Target, dUTP diphosphatase from Clostridium botulinum: MKFTEMFDMQKKLDERIEVKHENSINFNDKIVATLVELSEFSNEVRWFKKWSNKSASPKEVILEEGVDILHFLLSLGNDIAAKGNDEGVKLFDYTSCNCGDDLSNIYIYFVGEIIELFYKYNKFDSFVMNVQYYTVMSIYLHLMKSIGFNEKDIETAYYKKNEINHKRQDNNY

Starting minibinder: MTEEIRKEGIELIEKYGGEEYVELAKKAIKLGILNEQLLSYFLSSGGDKYRKENPERAKKFVKVAQKIAPDFKYTQEGKELLK

This is the structural model for those sequences.
Amino acid sequence: MKFTEMFDMQKKLDERIEVKHENSINFNDKIVATLVELSEFSNEVRWFKKWSNKSASPKEVILEEGVDILHFLLSLGNDIAAKGNDEGVKLFDYTSCNCGDDLSNIYIYFVGEIIELFYKYNKFDSFVMNVQYYTVMSIYLHLMKSIGFNEKDIETAYYKKNEINHKRQDNNY
Amino acid sequence: MTEEIRKEGIELIEKYGGEEYVELAKKAIKLGILNEQLLSYFLSSGGDKYRKENPERAKKFVKVAQKIAPDFKYTQEGKELLK
């Protein structure tokens, strides 16, 4: 799956937010935000809530939460590309990983690989960061596929969410 | 990409890539994500790493990267090595 246009769309939105609020969210805050959105997504899928009779949320709600994860993943990729002066992450054709079928194992592995971006950013090496970022994106695609979303679902939902986020900046000063 | 060209690329990384490149490549293989594009990126980046210290090794890396994914955009340094 190529995200090249979505990286550029996300960069434009992030820059607009920074100018409007005279503040930028740093790389580490984006790591925290990614982990928070992953947990919010997981709360809607509910696979681990064995003590509850409540079903998973509607697919539309789950997909929206999954796109919120992607929002911060794209923002992180843009930061990595800028710091390395290497557009590699924006040009890759990402493939889903062979990460198994157990959602708890996938979640735990995804958290660990997201945290590795934080550690590797301190001793920045563009190649190491780009490969680590590829790994993180491959787990994201695997997670979304595991719950029934294809590449077109993700792309369509991102474009819709990006438009909504731009409209919020127009109206919610 | 043939399996022979893929094996050639992986063997270059294992032989000359150093510990970090080898560890990242093994992880990518285990995850099933080391496709033509990512393998070509590994080799192109290995070429850049050796450009000054071992130009013949760097050229070998970039030549195999080009065989694997001829349409993939290489690093500017990798393109210069092929001239």

The site combines a largely hydrophobic patch (target F92, F127, V131 and Y134) with a loop around target C97 and N98. Binder helices 2 and 3 and their connecting loop cover most of it. All structures and binding changes here come from computer prediction, not experiment. Every mutation is in the binder, and the starting design is the first running best.

How does I10V+L38I+F42Y compare with the running best in predicted affinity? I10 makes no steady contact, L38 rests on target Y134, and F42 on target F127 and V131.

Result: It falls short in the prediction. I38 adds target F92, and Y42 keeps the same partners. A hydroxyl may suit that greasy patch poorly, but no mutation is tested alone.

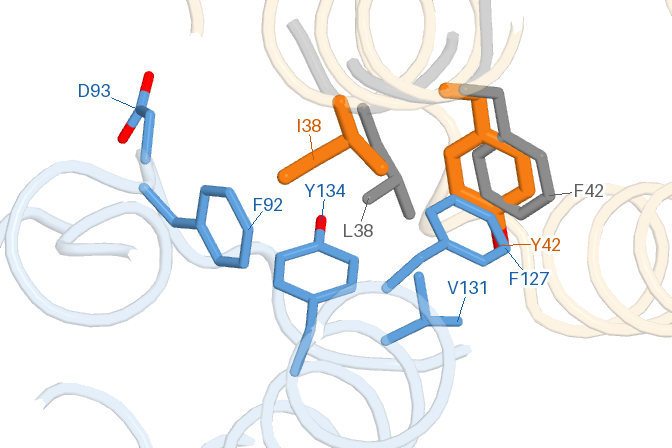
F42Y and L38I near target F92, F127, V131 and Y134, with old side chains gray, new ones orange and target residues blue. Only one of the repeated predictions is pictured each time, with dashes for its possible hydrogen bonds; some don't hold up in repeat predictions, and the text doesn't count them.

Is Y21R+K30R+K49M a predicted improvement? Y21 lies against target F127, while K30 and K49 have no steady partner.

Result: Yes, a predicted improvement, and it becomes the running best. R21 still meets target F127, R30 grazes target N98, and M49 stays clear. Binder Y74 gains hydrogen bonds to target D86 and the G88 backbone, though the source of the improvement is unclear.

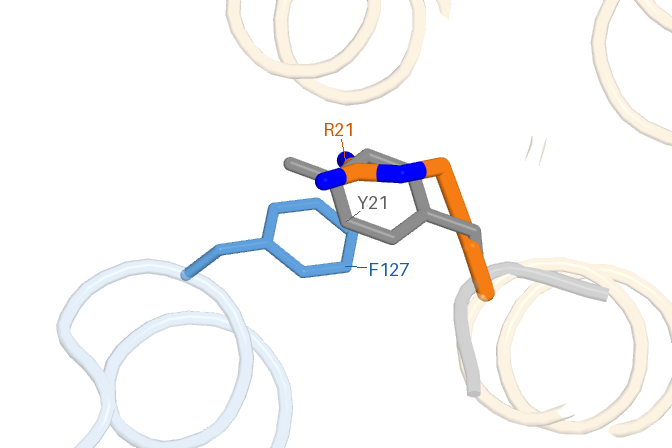
Y21R beside target F127.

Does Y41I+F72M+K73R lose predicted affinity? Y41 contacts target F92, F127, V131 and N130, hydrogen-bonding to the last. F72 touches target F92, and K73 target L91.

Result: No, predicted affinity is preserved. I41 keeps target F92 and F127, M72 loses contact, and R73 forms a salt bridge with target D86. Hydrophobic packing at 41 may suffice, or the bridge may compensate.

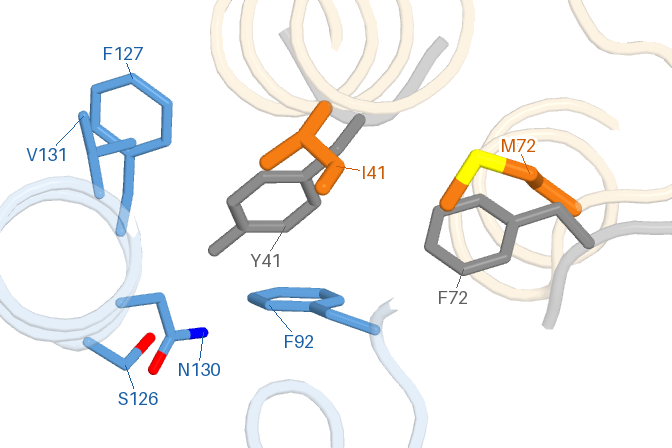
Y41I and F72M near target F92, F127, N130 and V131.

How does L31I+S45D+K73E compare in predicted affinity? L31 sits against target C97 and Y109, with a backbone hydrogen bond to target N98. S45 touches target F127, and K73 target L91.

Result: It is predicted to match the running best closely. I31 keeps those contacts and adds target C99, a conservative exchange. D45 stays on target F127, and E73 only brushes target L91.

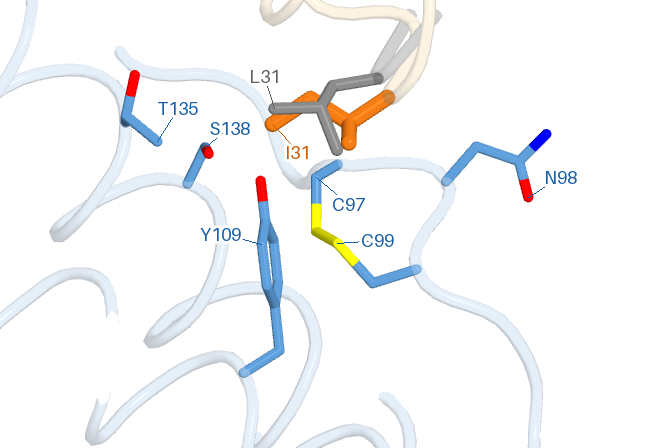
L31I near target C97, N98, C99 and Y109.

Is L38I+F72E+Y74L a predicted improvement? L38 touches target Y134, and F72 target F92. Y74 lies against target D86, G88 and F92, hydrogen-bonding to the first two.

Result: No, it is on par in the prediction. I38 adds target F92, while E72 and L74 lose contact. Both aromatics therefore seem dispensable here, and I10V or F42Y looks likelier than L38I to explain the earlier loss.

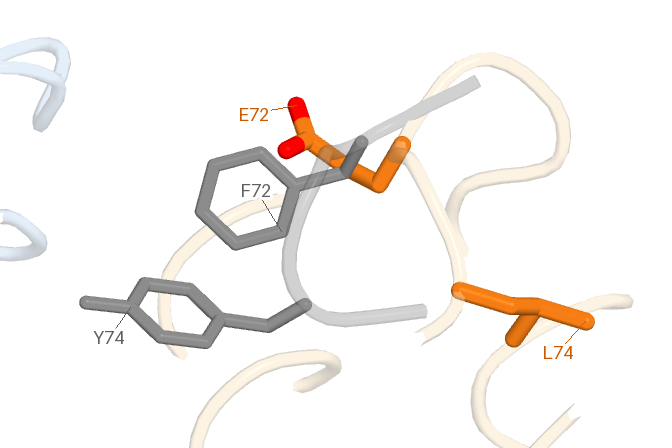
Y74L and F72E, with the old binder overlaid on the new pose and no target residue near enough to draw.

Does R21Y+S40A+G47A lose predicted affinity? R21 touches target F127, whereas S40 and G47 make no steady contact.

Result: No, predicted affinity holds. Y21 meets target F127 again, and neither alanine engages. This suggests that arginine at 21 was not by itself responsible for the earlier gain.

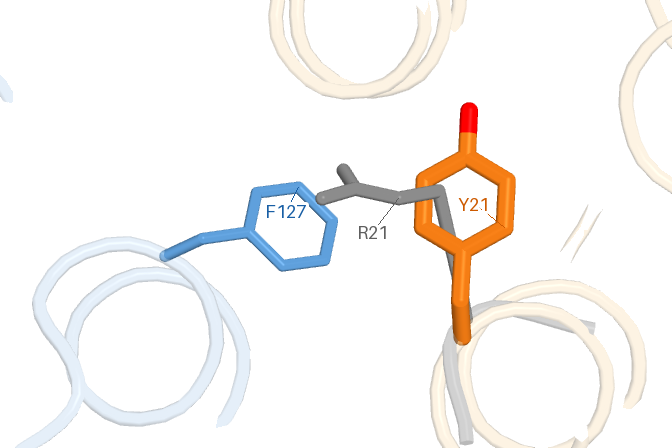
R21Y beside target F127.

How does L24V+Q37N+Y74N compare in predicted affinity? L24 contacts target F127, V128 and V131, Q37 hydrogen-bonds to the target D93 backbone, and Y74 meets target D86, G88 and F92.

Result: It is predicted to fall short. V24 reaches only target V131, N37 keeps the hydrogen bond, and N74 disengages. Since losing Y74 was tolerated before, the smaller side chain at 24 is a plausible cause.

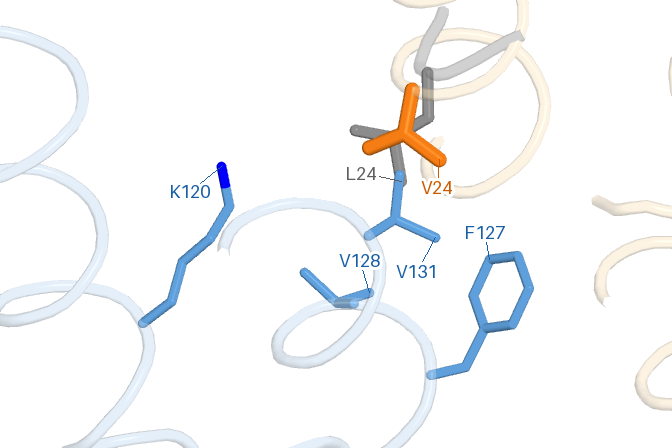
L24V near target F127, V128 and V131.

Is R21Y+I33A+K79F a predicted improvement? R21 touches target F127, I33 nestles against target C97 and Y134, and K79 has no steady partner.

Result: No, the prediction is a step backward. A33 merely skims target Y134 and S138, and binder L31 loses target C97. With R21Y already tolerated and F79 making no contact, lost bulk at 33 is the likeliest reason.

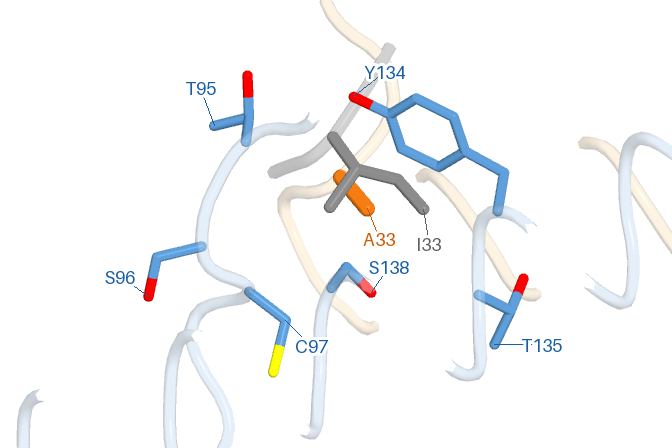
I33A near target C97, Y134 and S138.

Does R21K+L24I+I33F lose predicted affinity? R21 touches target F127, L24 target F127, V128 and V131, and I33 target C97 and Y134.

Result: No, predicted affinity is preserved. K21 keeps target F127, I24 keeps target F127 and V131, and F33 spreads across target T95, Y134, T135 and S138. Position 33 apparently has room for a ring.

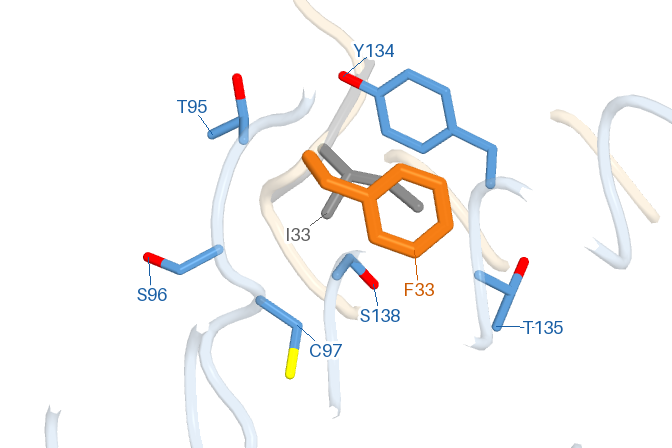
I33F near target T95, Y134, T135 and S138.

How does Q37T+Y41Q+Y74F compare in predicted affinity? Q37 bonds to the target D93 backbone, Y41 spans target F92, F127, N130 and V131, and Y74 meets target D86, G88 and F92.

Result: It falls far short in the prediction. T37 and Q41 touch only target F92, and F74 disengages. Polar glutamine probably covers the hydrophobic patch less well than tyrosine or isoleucine, though the other lost hydrogen bonds may contribute.

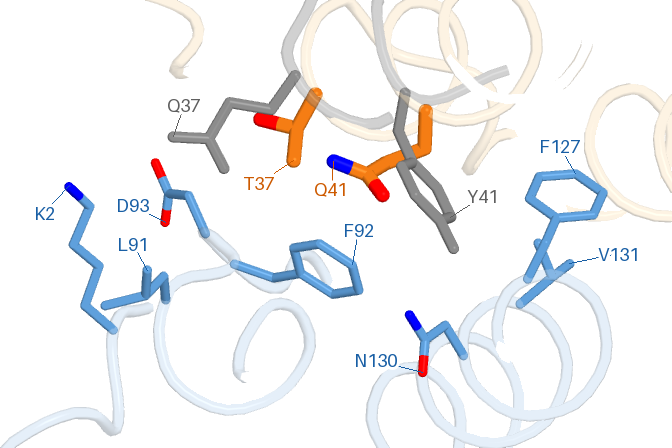
Y41Q and Q37T near target F92, D93, F127, N130 and V131.

Is I33Y+Y41E+Y74Q a predicted improvement? I33 contacts target C97 and Y134, Y41 the patch around target F127, and Y74 target D86, G88 and F92.

Result: No, it is a predicted step backward. Y33 broadens its packing and hydrogen-bonds to target T135, but E41 retains only target F92, and Q74 disengages. A charge on the hydrophobic patch may outweigh any benefit at 33.

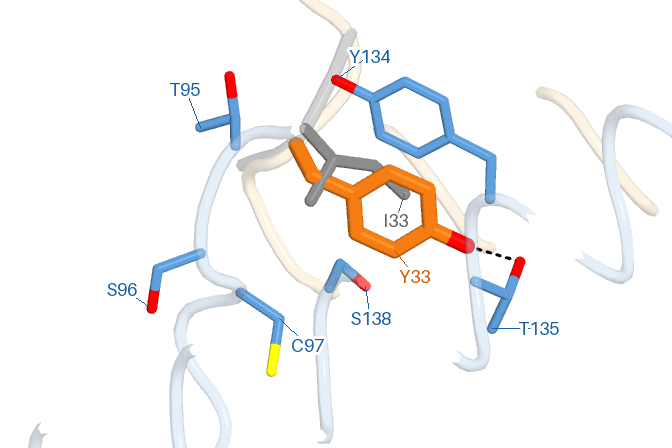
I33Y near target T95, C97, Y134, T135 and S138.

Does L24F+L31R+F42L lose predicted affinity? L24 touches target F127, V128 and V131, L31 target C97, N98 and Y109, and F42 target F127 and V131.

Result: No, predicted affinity holds. F24 keeps only target V131, and L42 only target F127, yet both remain large and hydrophobic. R31 retains the backbone bond and trades packing for a salt bridge with target E113, perhaps an even exchange.

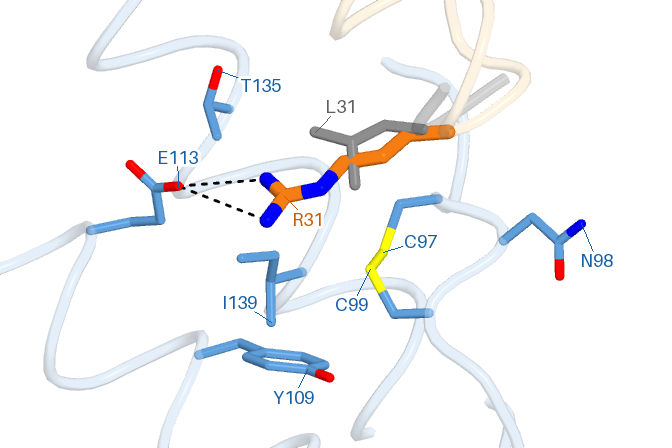
L31R near target C97, N98, Y109 and E113.

How does R21T+L24A+Y74L compare in predicted affinity? R21 touches target F127, L24 target F127, V128 and V131, and Y74 target D86, G88 and F92.

Result: It is predicted to fall short. T21 keeps its partner, A24 hardly reaches target V131, and L74 disengages. Y74L was tolerated earlier, so size at 24 again seems important.

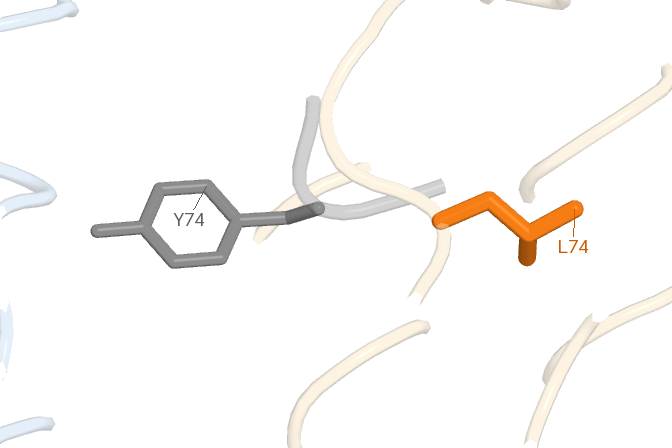
Y74L, with the old binder overlaid on the new pose and no target residue near enough to draw.

Is L31G+Y41N+F72L a predicted improvement? L31 meets target C97, N98 and Y109, Y41 the patch around target F127, and F72 target F92.

Result: No, it is a large step backward in the prediction. G31 keeps only its backbone bond, N41 touches only target F127, and L72 loses contact. Stripping hydrophobic cover from both 31 and 41 probably explains the drop.

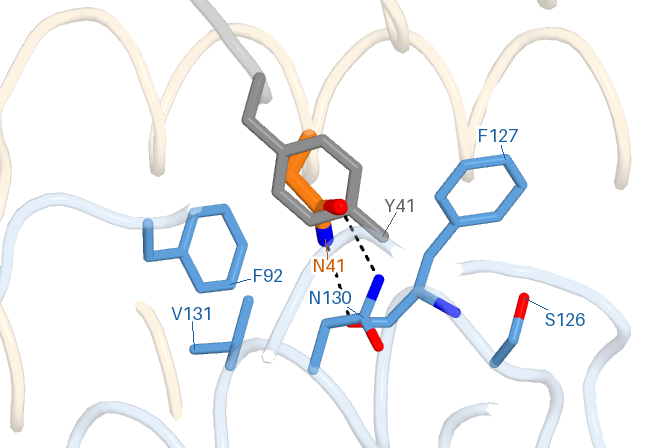
Y41N near target F92, F127, N130 and V131.

Does K27E+Q37R+K73H lose predicted affinity? K27 forms a salt bridge with target E113, Q37 bonds to the target D93 backbone, and K73 touches target L91.

Result: Yes, predicted affinity is lost. H73 keeps its partner, but E27 gives up the bridge. R37 bonds to the target L91 backbone while approaching positively charged target K2. Either charge mismatch could be responsible.

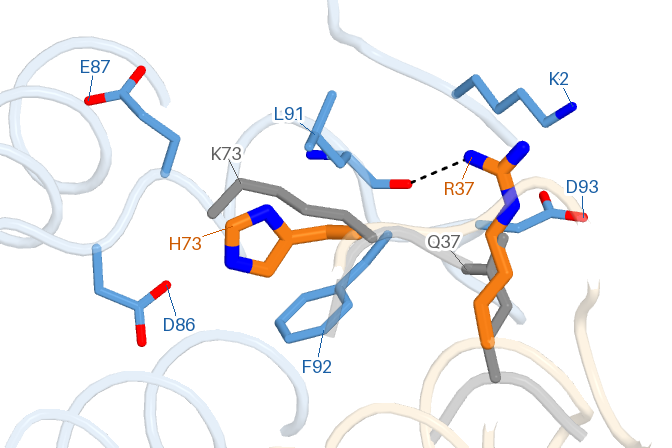
Q37R and K73H near target K2, L91 and D93.

How does Q37M+A69Y+G78A compare in predicted affinity? Q37 bonds to the target D93 backbone, while A69 and G78 make no steady contact.

Result: It is predicted to outperform the running best and replaces it. M37 exchanges the hydrogen bond for packing against target F92, D93 and Y134. Flexible, nonpolar methionine plausibly suits these rings. Y69 and A78 stay clear of the target but could help through the binder's fold.

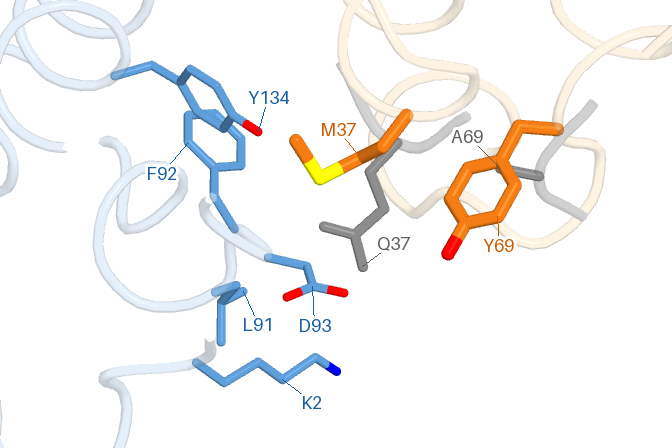
Q37M and A69Y, with target F92, D93 and Y134.

The overall best carries Y21R+K30R+Q37M+K49M+A69Y+G78A. It is predicted to bind far better than the start, with a confidently modelled interface.

Final design: MTEEIRKEGIELIEKYGGEERVELAKKAIRLGILNEMLLSYFLSSGGDMYRKENPERAKKFVKVAQKIYPDFKYTQEAKELLK

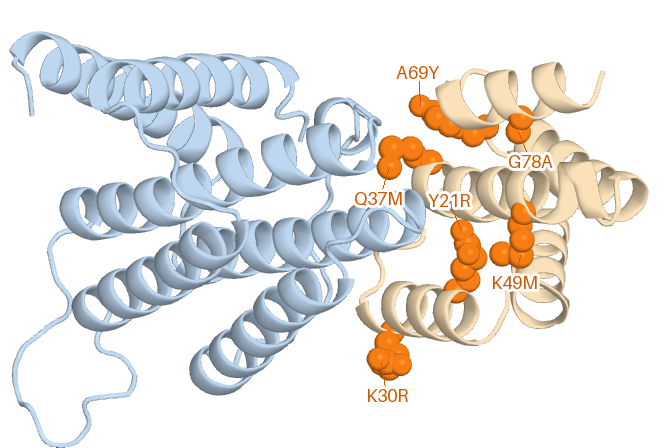
The final complex, with the target pale blue, the binder pale orange and mutated side chains as orange spheres.

The predictions favor hydrophobic cover over target F92, F127, V131 and Y134. On the binder, that means tyrosine or isoleucine at 41, a side chain at least leucine-sized at 24, isoleucine or phenylalanine at 33, and nonpolar residues at 38 and 42, with methionine promising at 37. Position 31 bonds through its backbone to target N98 and accepts leucine, isoleucine or arginine, while lysine at 27 complements target E113. Positions 21 and 72–74 appear more forgiving.

Because mutations come in groups, the cautions are inferences. The predictions argue against glutamine, asparagine or glutamate at 41, small residues at 24, 31 or 33, tyrosine at 42, and placing like charges near target E113 or K2.